User: The site on BgtE-20079, from Blumeria graminis, mixes exposed hydrophobic side chains with charged ones and open strand backbone. How does a helical minibinder cover the greasy parts without leaving polar groups unpaired?

The target is MKSTTLASVTVFLSMSFLAHALTGYDCEGENVSHEVIMGQVNKSYDDRARQNPEDTFFTNSRSFRGVEFPFRVSGAPASQSTVLIYFNNGREVLNVYLITSGNRIMCSPVKEWS

The starting binder, 89 residues long, is SLKEKLKQSIRELKKAFKKMKKGEVPPLFAIKAMFVEVDELIEAAEKAGNKKAVKELEKLEKMLENADDAPKETAEEVIEKLEEILKEQ

Advisor: Binder helix 1 hydrogen-bonds to the target's backbone at R104 and M106. Helix 2 lies over the target's F64, Y86, L94 and Y97, with salt bridges to E92 and R104, and helix 3 reaches R62. All structures and outcomes here come from computed models, not from measurement. Each design alters binder residues in the incumbent, the best so far, and is compared with it.

User: What about E12V+E61L? E12, in helix 1, packs against target M106 and bonds to its backbone. E61, in helix 3, has no stable contact.

Advisor: It scores below the starting design. V12 still touches M106 but cannot make the hydrogen bond, and L61 only grazes target R62. The binder shifts, and its Q8 loses the bond to R104's backbone. A branched valine may sit awkwardly here, though either change could be responsible.

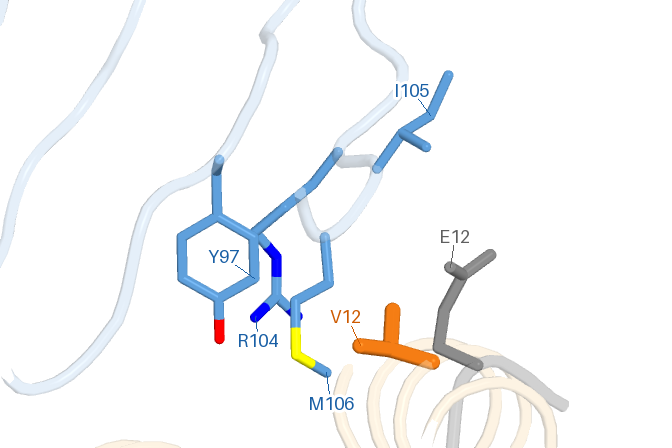
E12V beside target R104 and M106, with the old side chain gray, the new one orange and target residues blue. Throughout, dashed lines are the polar contacts of just the one model drawn; the discussion ignores those that don't recur across predictions.

User: And A16M+E58P? A16, in helix 1, just brushes target M106, while E58, in helix 3, has no regular partner.

Advisor: The modelled interaction gets stronger, making this the incumbent. M16 packs against M106, plausibly because its long, flexible side chain spans a gap that alanine leaves. P58 makes no steady contact, though an indirect contribution is possible.

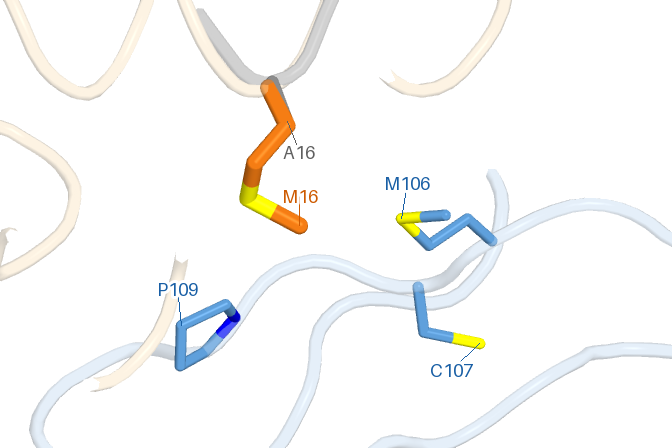
A16M with target M106, C107 and P109.

User: E37Y+D39M alters helix 2. E37 hydrogen-bonds to target Y97, packs against Y97 and M106, and pairs with R104's charge. D39 rests on target F64.

Advisor: The score holds about level, so the incumbent stays. Y37 keeps the hydrogen bond and packing but loses the salt bridge, and M39 still meets F64. The larger side chains may make up for the missing charge pair.

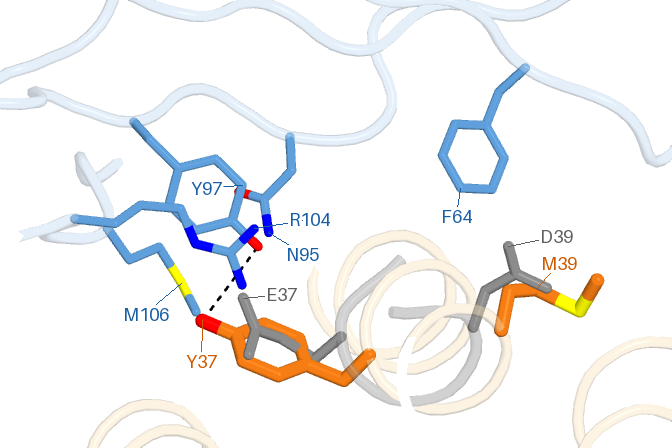
E37Y+D39M with target F64, Y97, R104 and M106.

User: How does P26E+F29Y fare? P26 is a loop residue without a steady contact, and F29, in helix 2, lies against target T23 and P109.

Advisor: It scores far above the incumbent and replaces it. Y29 keeps the packing and adds a hydrogen bond to T23, E26 grazes target K111, and binder K32 gains a bond to target V93's backbone. The hydroxyl may help, but so may freeing the loop from proline.

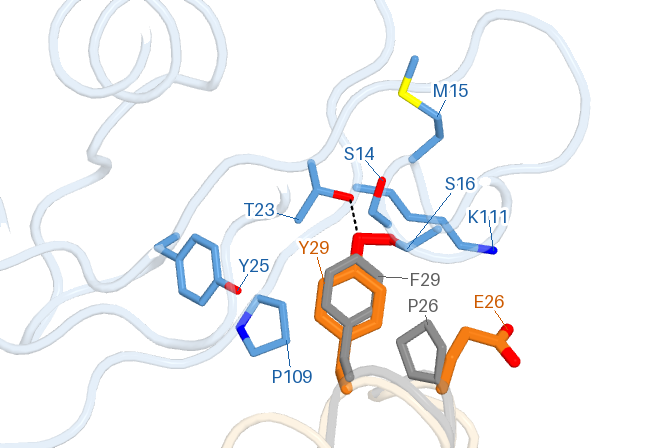
P26E+F29Y near target T23, P109 and K111, with the old binder laid onto the new pose.

User: What of V36I+D69N? V36, in helix 2, nestles among target F64, Y86, L94, N95 and Y97. D69, in a loop, has no lasting contact.

Advisor: There is no clear difference, and neither change is kept. I36 touches the same hydrophobic residues, though not N95, and N69 finds no partner. The patch seems to accept an extra carbon without rewarding it.

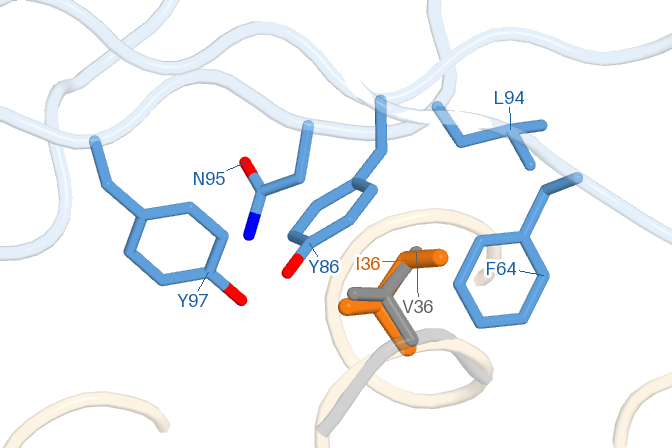
V36I among target F64, Y86, L94 and Y97.

User: And L13M+D68Y? L13, in helix 1, lightly touches target M106, and loop residue D68 has no steady partner.

Advisor: The modelled interaction gets much weaker. M13 still only brushes M106, and Y68 grazes target S3. The binder moves, losing Y29's contacts with target T23 and K32's bond to target V93. The bulky tyrosine might force that move, but the contacts leave the cause open.

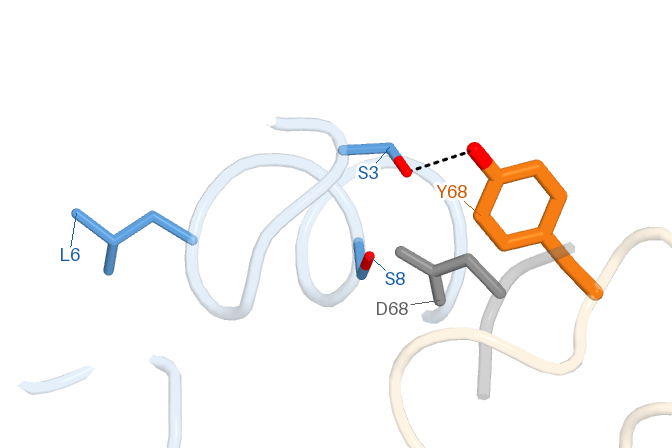
D68Y near target S3, L6 and S8.

User: In helix 2, F35 and D39 both lie against target F64. What does F35P+D39N do?

Advisor: That design scores far below the incumbent, and its placement is too uncertain to read contacts from. Proline is the likely cause, since it removes an aromatic ring and disrupts the helix's backbone hydrogen bonding.

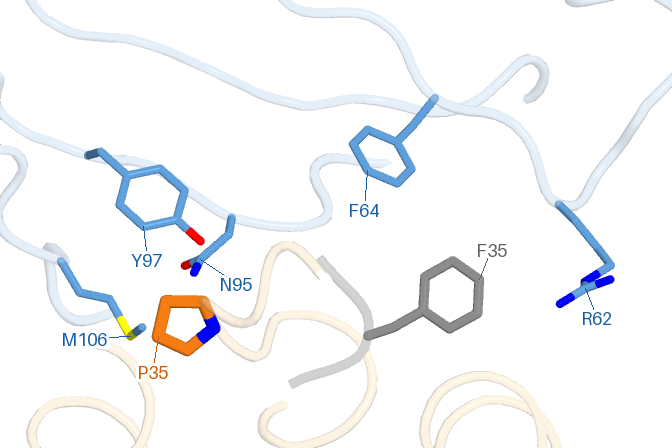
F35P near target R62 and F64, with the variant laid onto the earlier design's pose.

User: What about L28V+D39V, also in helix 2? L28 has no stable contact, and D39 is still on target F64.

Advisor: This pair scores above the incumbent and takes over. V28 packs against target M15 and S16, while V39 offers F64 a nonpolar neighbor. Binder Y29 trades target T23 for a bond to H20's backbone, and binder G23's backbone bonds to target K111. A closer fit to the target's helix may explain the gain, though the two valines cannot be judged separately.

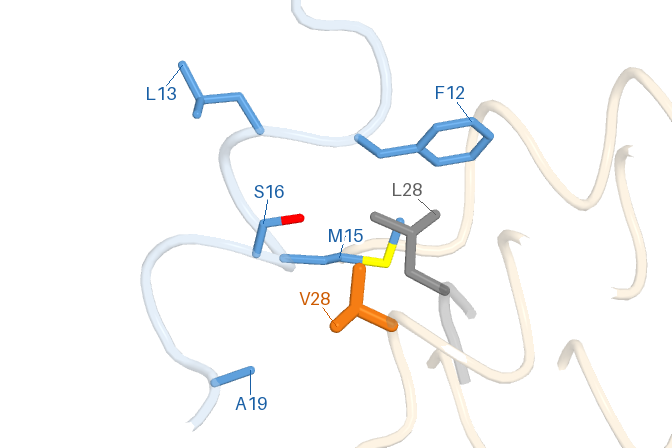
L28V with target F12, M15 and S16.

User: And V25I+L64F? Loop residue V25 sits on target P109, and L64, in helix 3, skims target F12 and M15.

Advisor: The modelled interaction weakens. I25 stays on P109, and the new phenylalanine only grazes target A7 and V11. Binder E65 loses its packing against target V11 and R62, suggesting that the added bulk disturbs neighboring contacts.

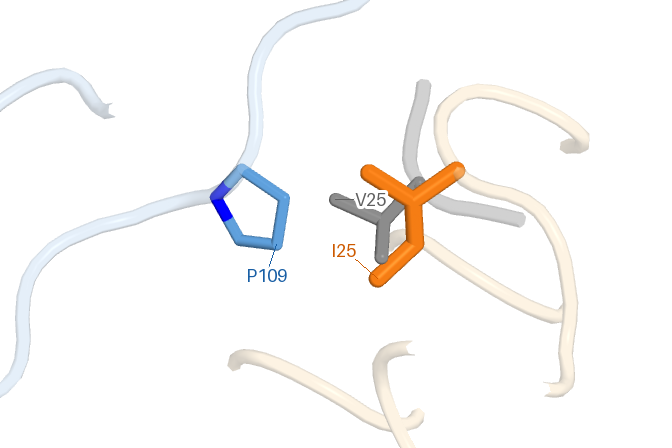
V25I beside target P109.

User: What happens with G23K+Y29E? G23, in a loop, bonds through its backbone to target K111. Y29 packs against target A19, L22 and P109 and bonds to H20's backbone.

Advisor: The score barely moves, and the incumbent remains. K23 has no steady contact and E29 keeps only P109. Binder K32 regains its bond to target V93, which may compensate, but the contacts do not fully explain such tolerance.

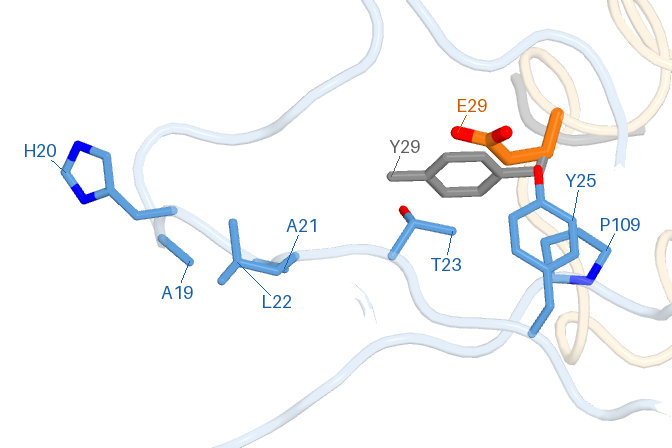
Y29E with target A19, H20, L22 and P109.

User: How about E12F+A33R? E12 holds target M106 by packing and a backbone bond, and A33, in helix 2, sits against target N95.

Advisor: The result is a far weaker modelled interaction, with no reliable placement of the binder. Both changes put large side chains close to the target's strands, so crowding is plausible at either position.

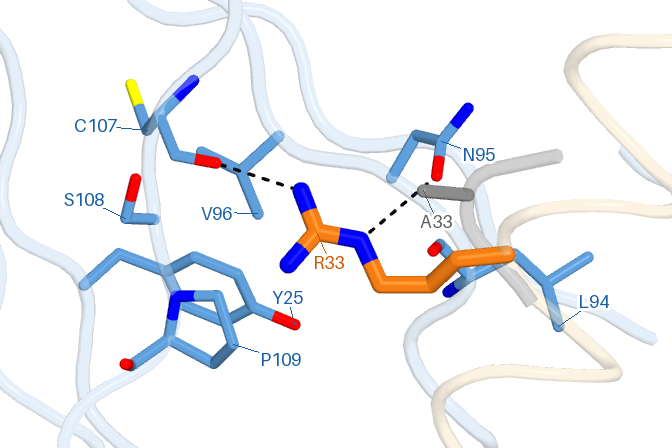
A33R near target L94, N95 and C107.

User: And V28A+E37I? V28 touches target M15 and S16, while E37 engages target Y97, R104 and M106.

Advisor: It scores below the incumbent. A28 loses steady contact, and I37 keeps only M106, giving up the hydrogen bond and salt bridge. Alanine is probably too short, and isoleucine, unlike glutamate or tyrosine, has no polar group for Y97. Either loss could matter.

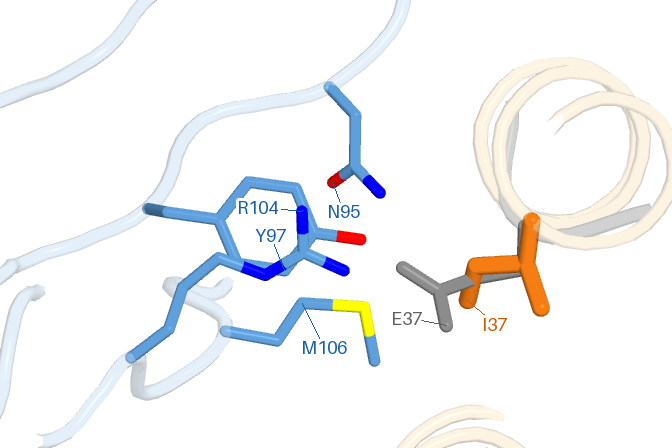
E37I with target Y97, R104 and M106.

User: What of L13V+Y29F? L13 now packs against target M106, and Y29 meets target A19, L22, P109 and the backbone of H20.

Advisor: The two designs score about alike, so the incumbent stands. V13 only brushes M106. F29 makes no hydrogen bond but packs against A19, H20, T23 and P109. The hydroxyl looks dispensable here, which cautions against crediting it alone for the gain from P26E+F29Y.

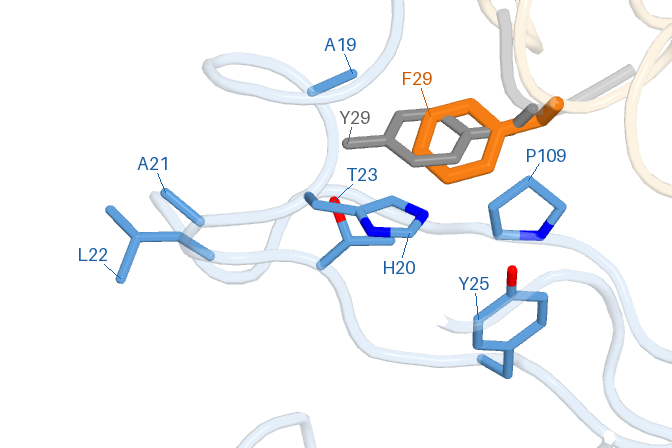
Y29F with target A19, H20, T23 and P109.

User: E12G+V28I takes away the side chain that bonds to target M106's backbone and enlarges the one on target M15 and S16. What follows?

Advisor: The modelled interaction is essentially unchanged, and the pair is not adopted. G12 hardly reaches M106, while I28 packs against target F12 and M15. E12's hydrogen bond appears optional, unless isoleucine offsets its loss.

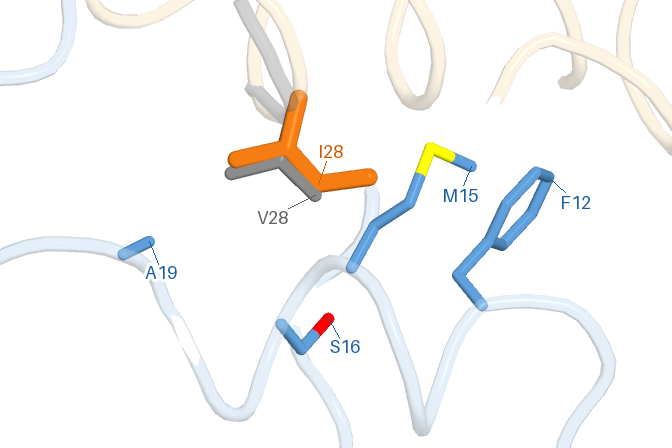
V28I with target F12, M15 and S16.

User: And K32N+L64N? K32, in helix 2, packs against target F12, E92 and L94, bonds to S16 and forms a salt bridge with E92. L64 skims target F12 and M15.

Advisor: It scores about even with the incumbent, which stays. N32 retains only L94, and N64 has no steady partner. Lysine's polar contacts may be worth little because water competes for them.

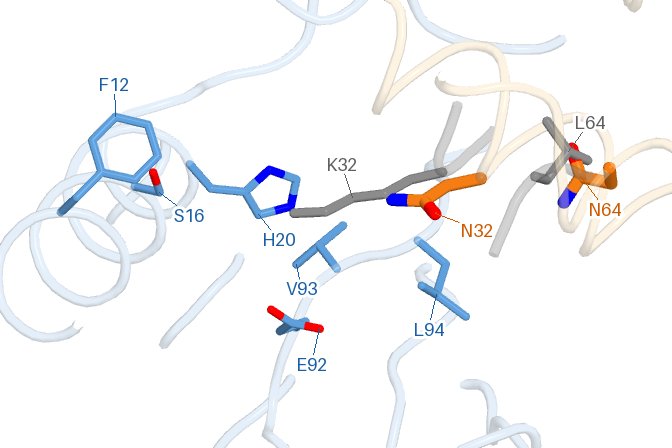
K32N+L64N with target F12, S16, E92 and L94.

User: G23P+D68G alters the loops, where G23 bonds to target K111 and D68 now rests on target M15. Does it matter?

Advisor: The score shows little effect, and nothing carries forward. Both positions lose contact, but binder E24's backbone takes up the bond to K111, so the loop seems able to adapt.

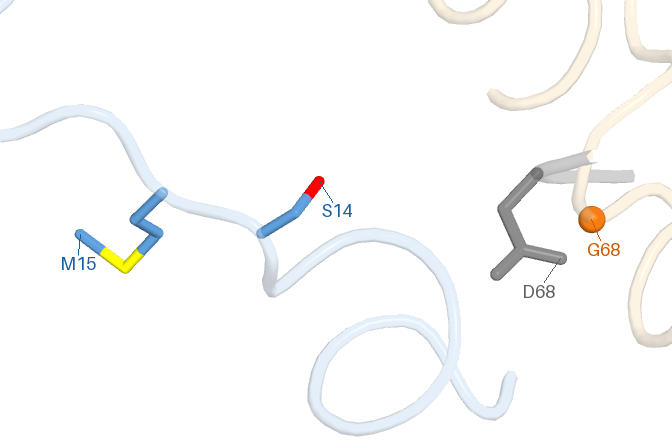
D68G near target S14 and M15.

User: What about E12T+V28Y? Again, E12 is on target M106, and V28 on target M15 and S16.

Advisor: Here the modelled interaction gets weaker. T12 packs against M106 without the backbone bond, and Y28 keeps only M15. As with valine at 12, the binder shifts and Q8 loses its bond to target R104's backbone. Branching near the backbone may be the shared problem, though tyrosine could also be too large at 28.

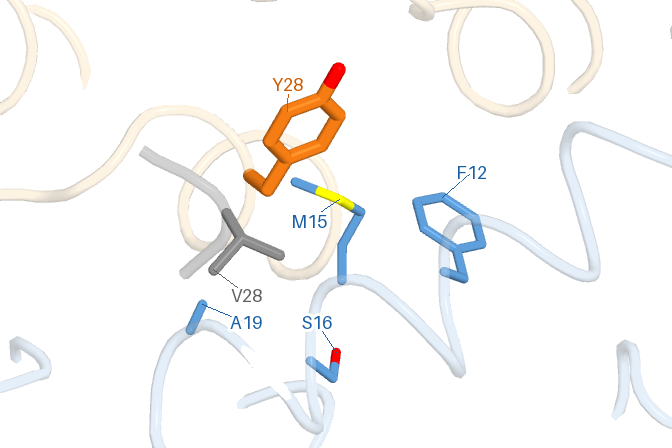
V28Y with target F12, M15 and S16.

User: And E12Q+V39N, which neutralizes the residue on target M106 and puts an amide where valine meets target F64?

Advisor: It scores on a par with the incumbent and does not displace it. Q12 bonds to the target's backbone at R104 and M106 and packs against I105 and M106, so the charge seems unnecessary. N39 stays on F64. Its tolerance here points toward proline as the trouble in F35P+D39N.

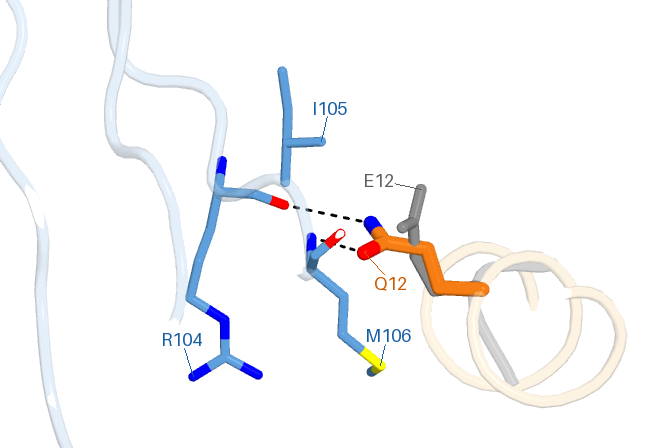
E12Q with target R104, I105 and M106.

User: What about E12S+V39Q, at those same contacts with target M106 and F64?

Advisor: Again the score is much the same, and the incumbent holds. S12 touches M106 without the backbone bond, Q39 rests on F64, and binder E61 gains a salt bridge with target R62. Position 39's tolerance hints that L28V matters more in L28V+D39V.

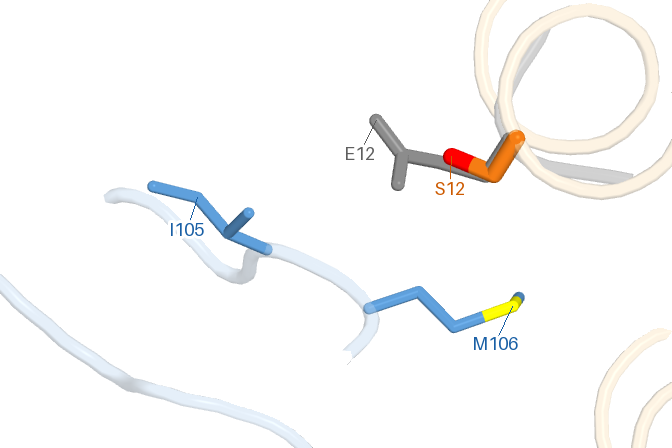
E12S beside target I105 and M106.

User: Which design is best overall?

Advisor: The one carrying A16M+P26E+L28V+F29Y+D39V+E58P, which scores far above the start and has a confidently predicted interface.

Its sequence is SLKEKLKQSIRELKKMFKKMKKGEVEPVYAIKAMFVEVVELIEAAEKAGNKKAVKELPKLEKMLENADDAPKETAEEVIEKLEEILKEQ

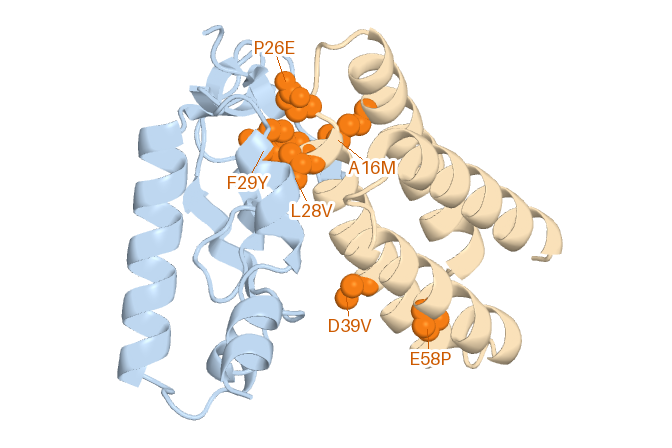
The final complex, with the target pale blue, the binder pale orange and side chains that differ from the start as orange spheres.

User: So what does this target want from a binder?

Advisor: The predictions favor an intact helix 2, with F35 and a valine or isoleucine at 36 covering the target's hydrophobic patch around F64. They favor methionine at 16 against target M106, and valine or isoleucine at 28 against target M15. Binder E37 and E40 pair with target R104 and hydrogen-bond to Y97 and Y86 respectively, and tyrosine can stand in at 37. The E26 and Y29 pair accompanies the largest predicted gain, although 29 also accepts phenylalanine or glutamate. Positions 23, 32 and 39 are forgiving, and 12 tolerates glutamine, serine or glycine.

The predictions argue against proline at 35, valine or threonine at 12, alanine or tyrosine at 28, isoleucine at 37, and large additions at 12, 33, 64 or 68. Because the changes come in pairs, each of these preferences remains an inference.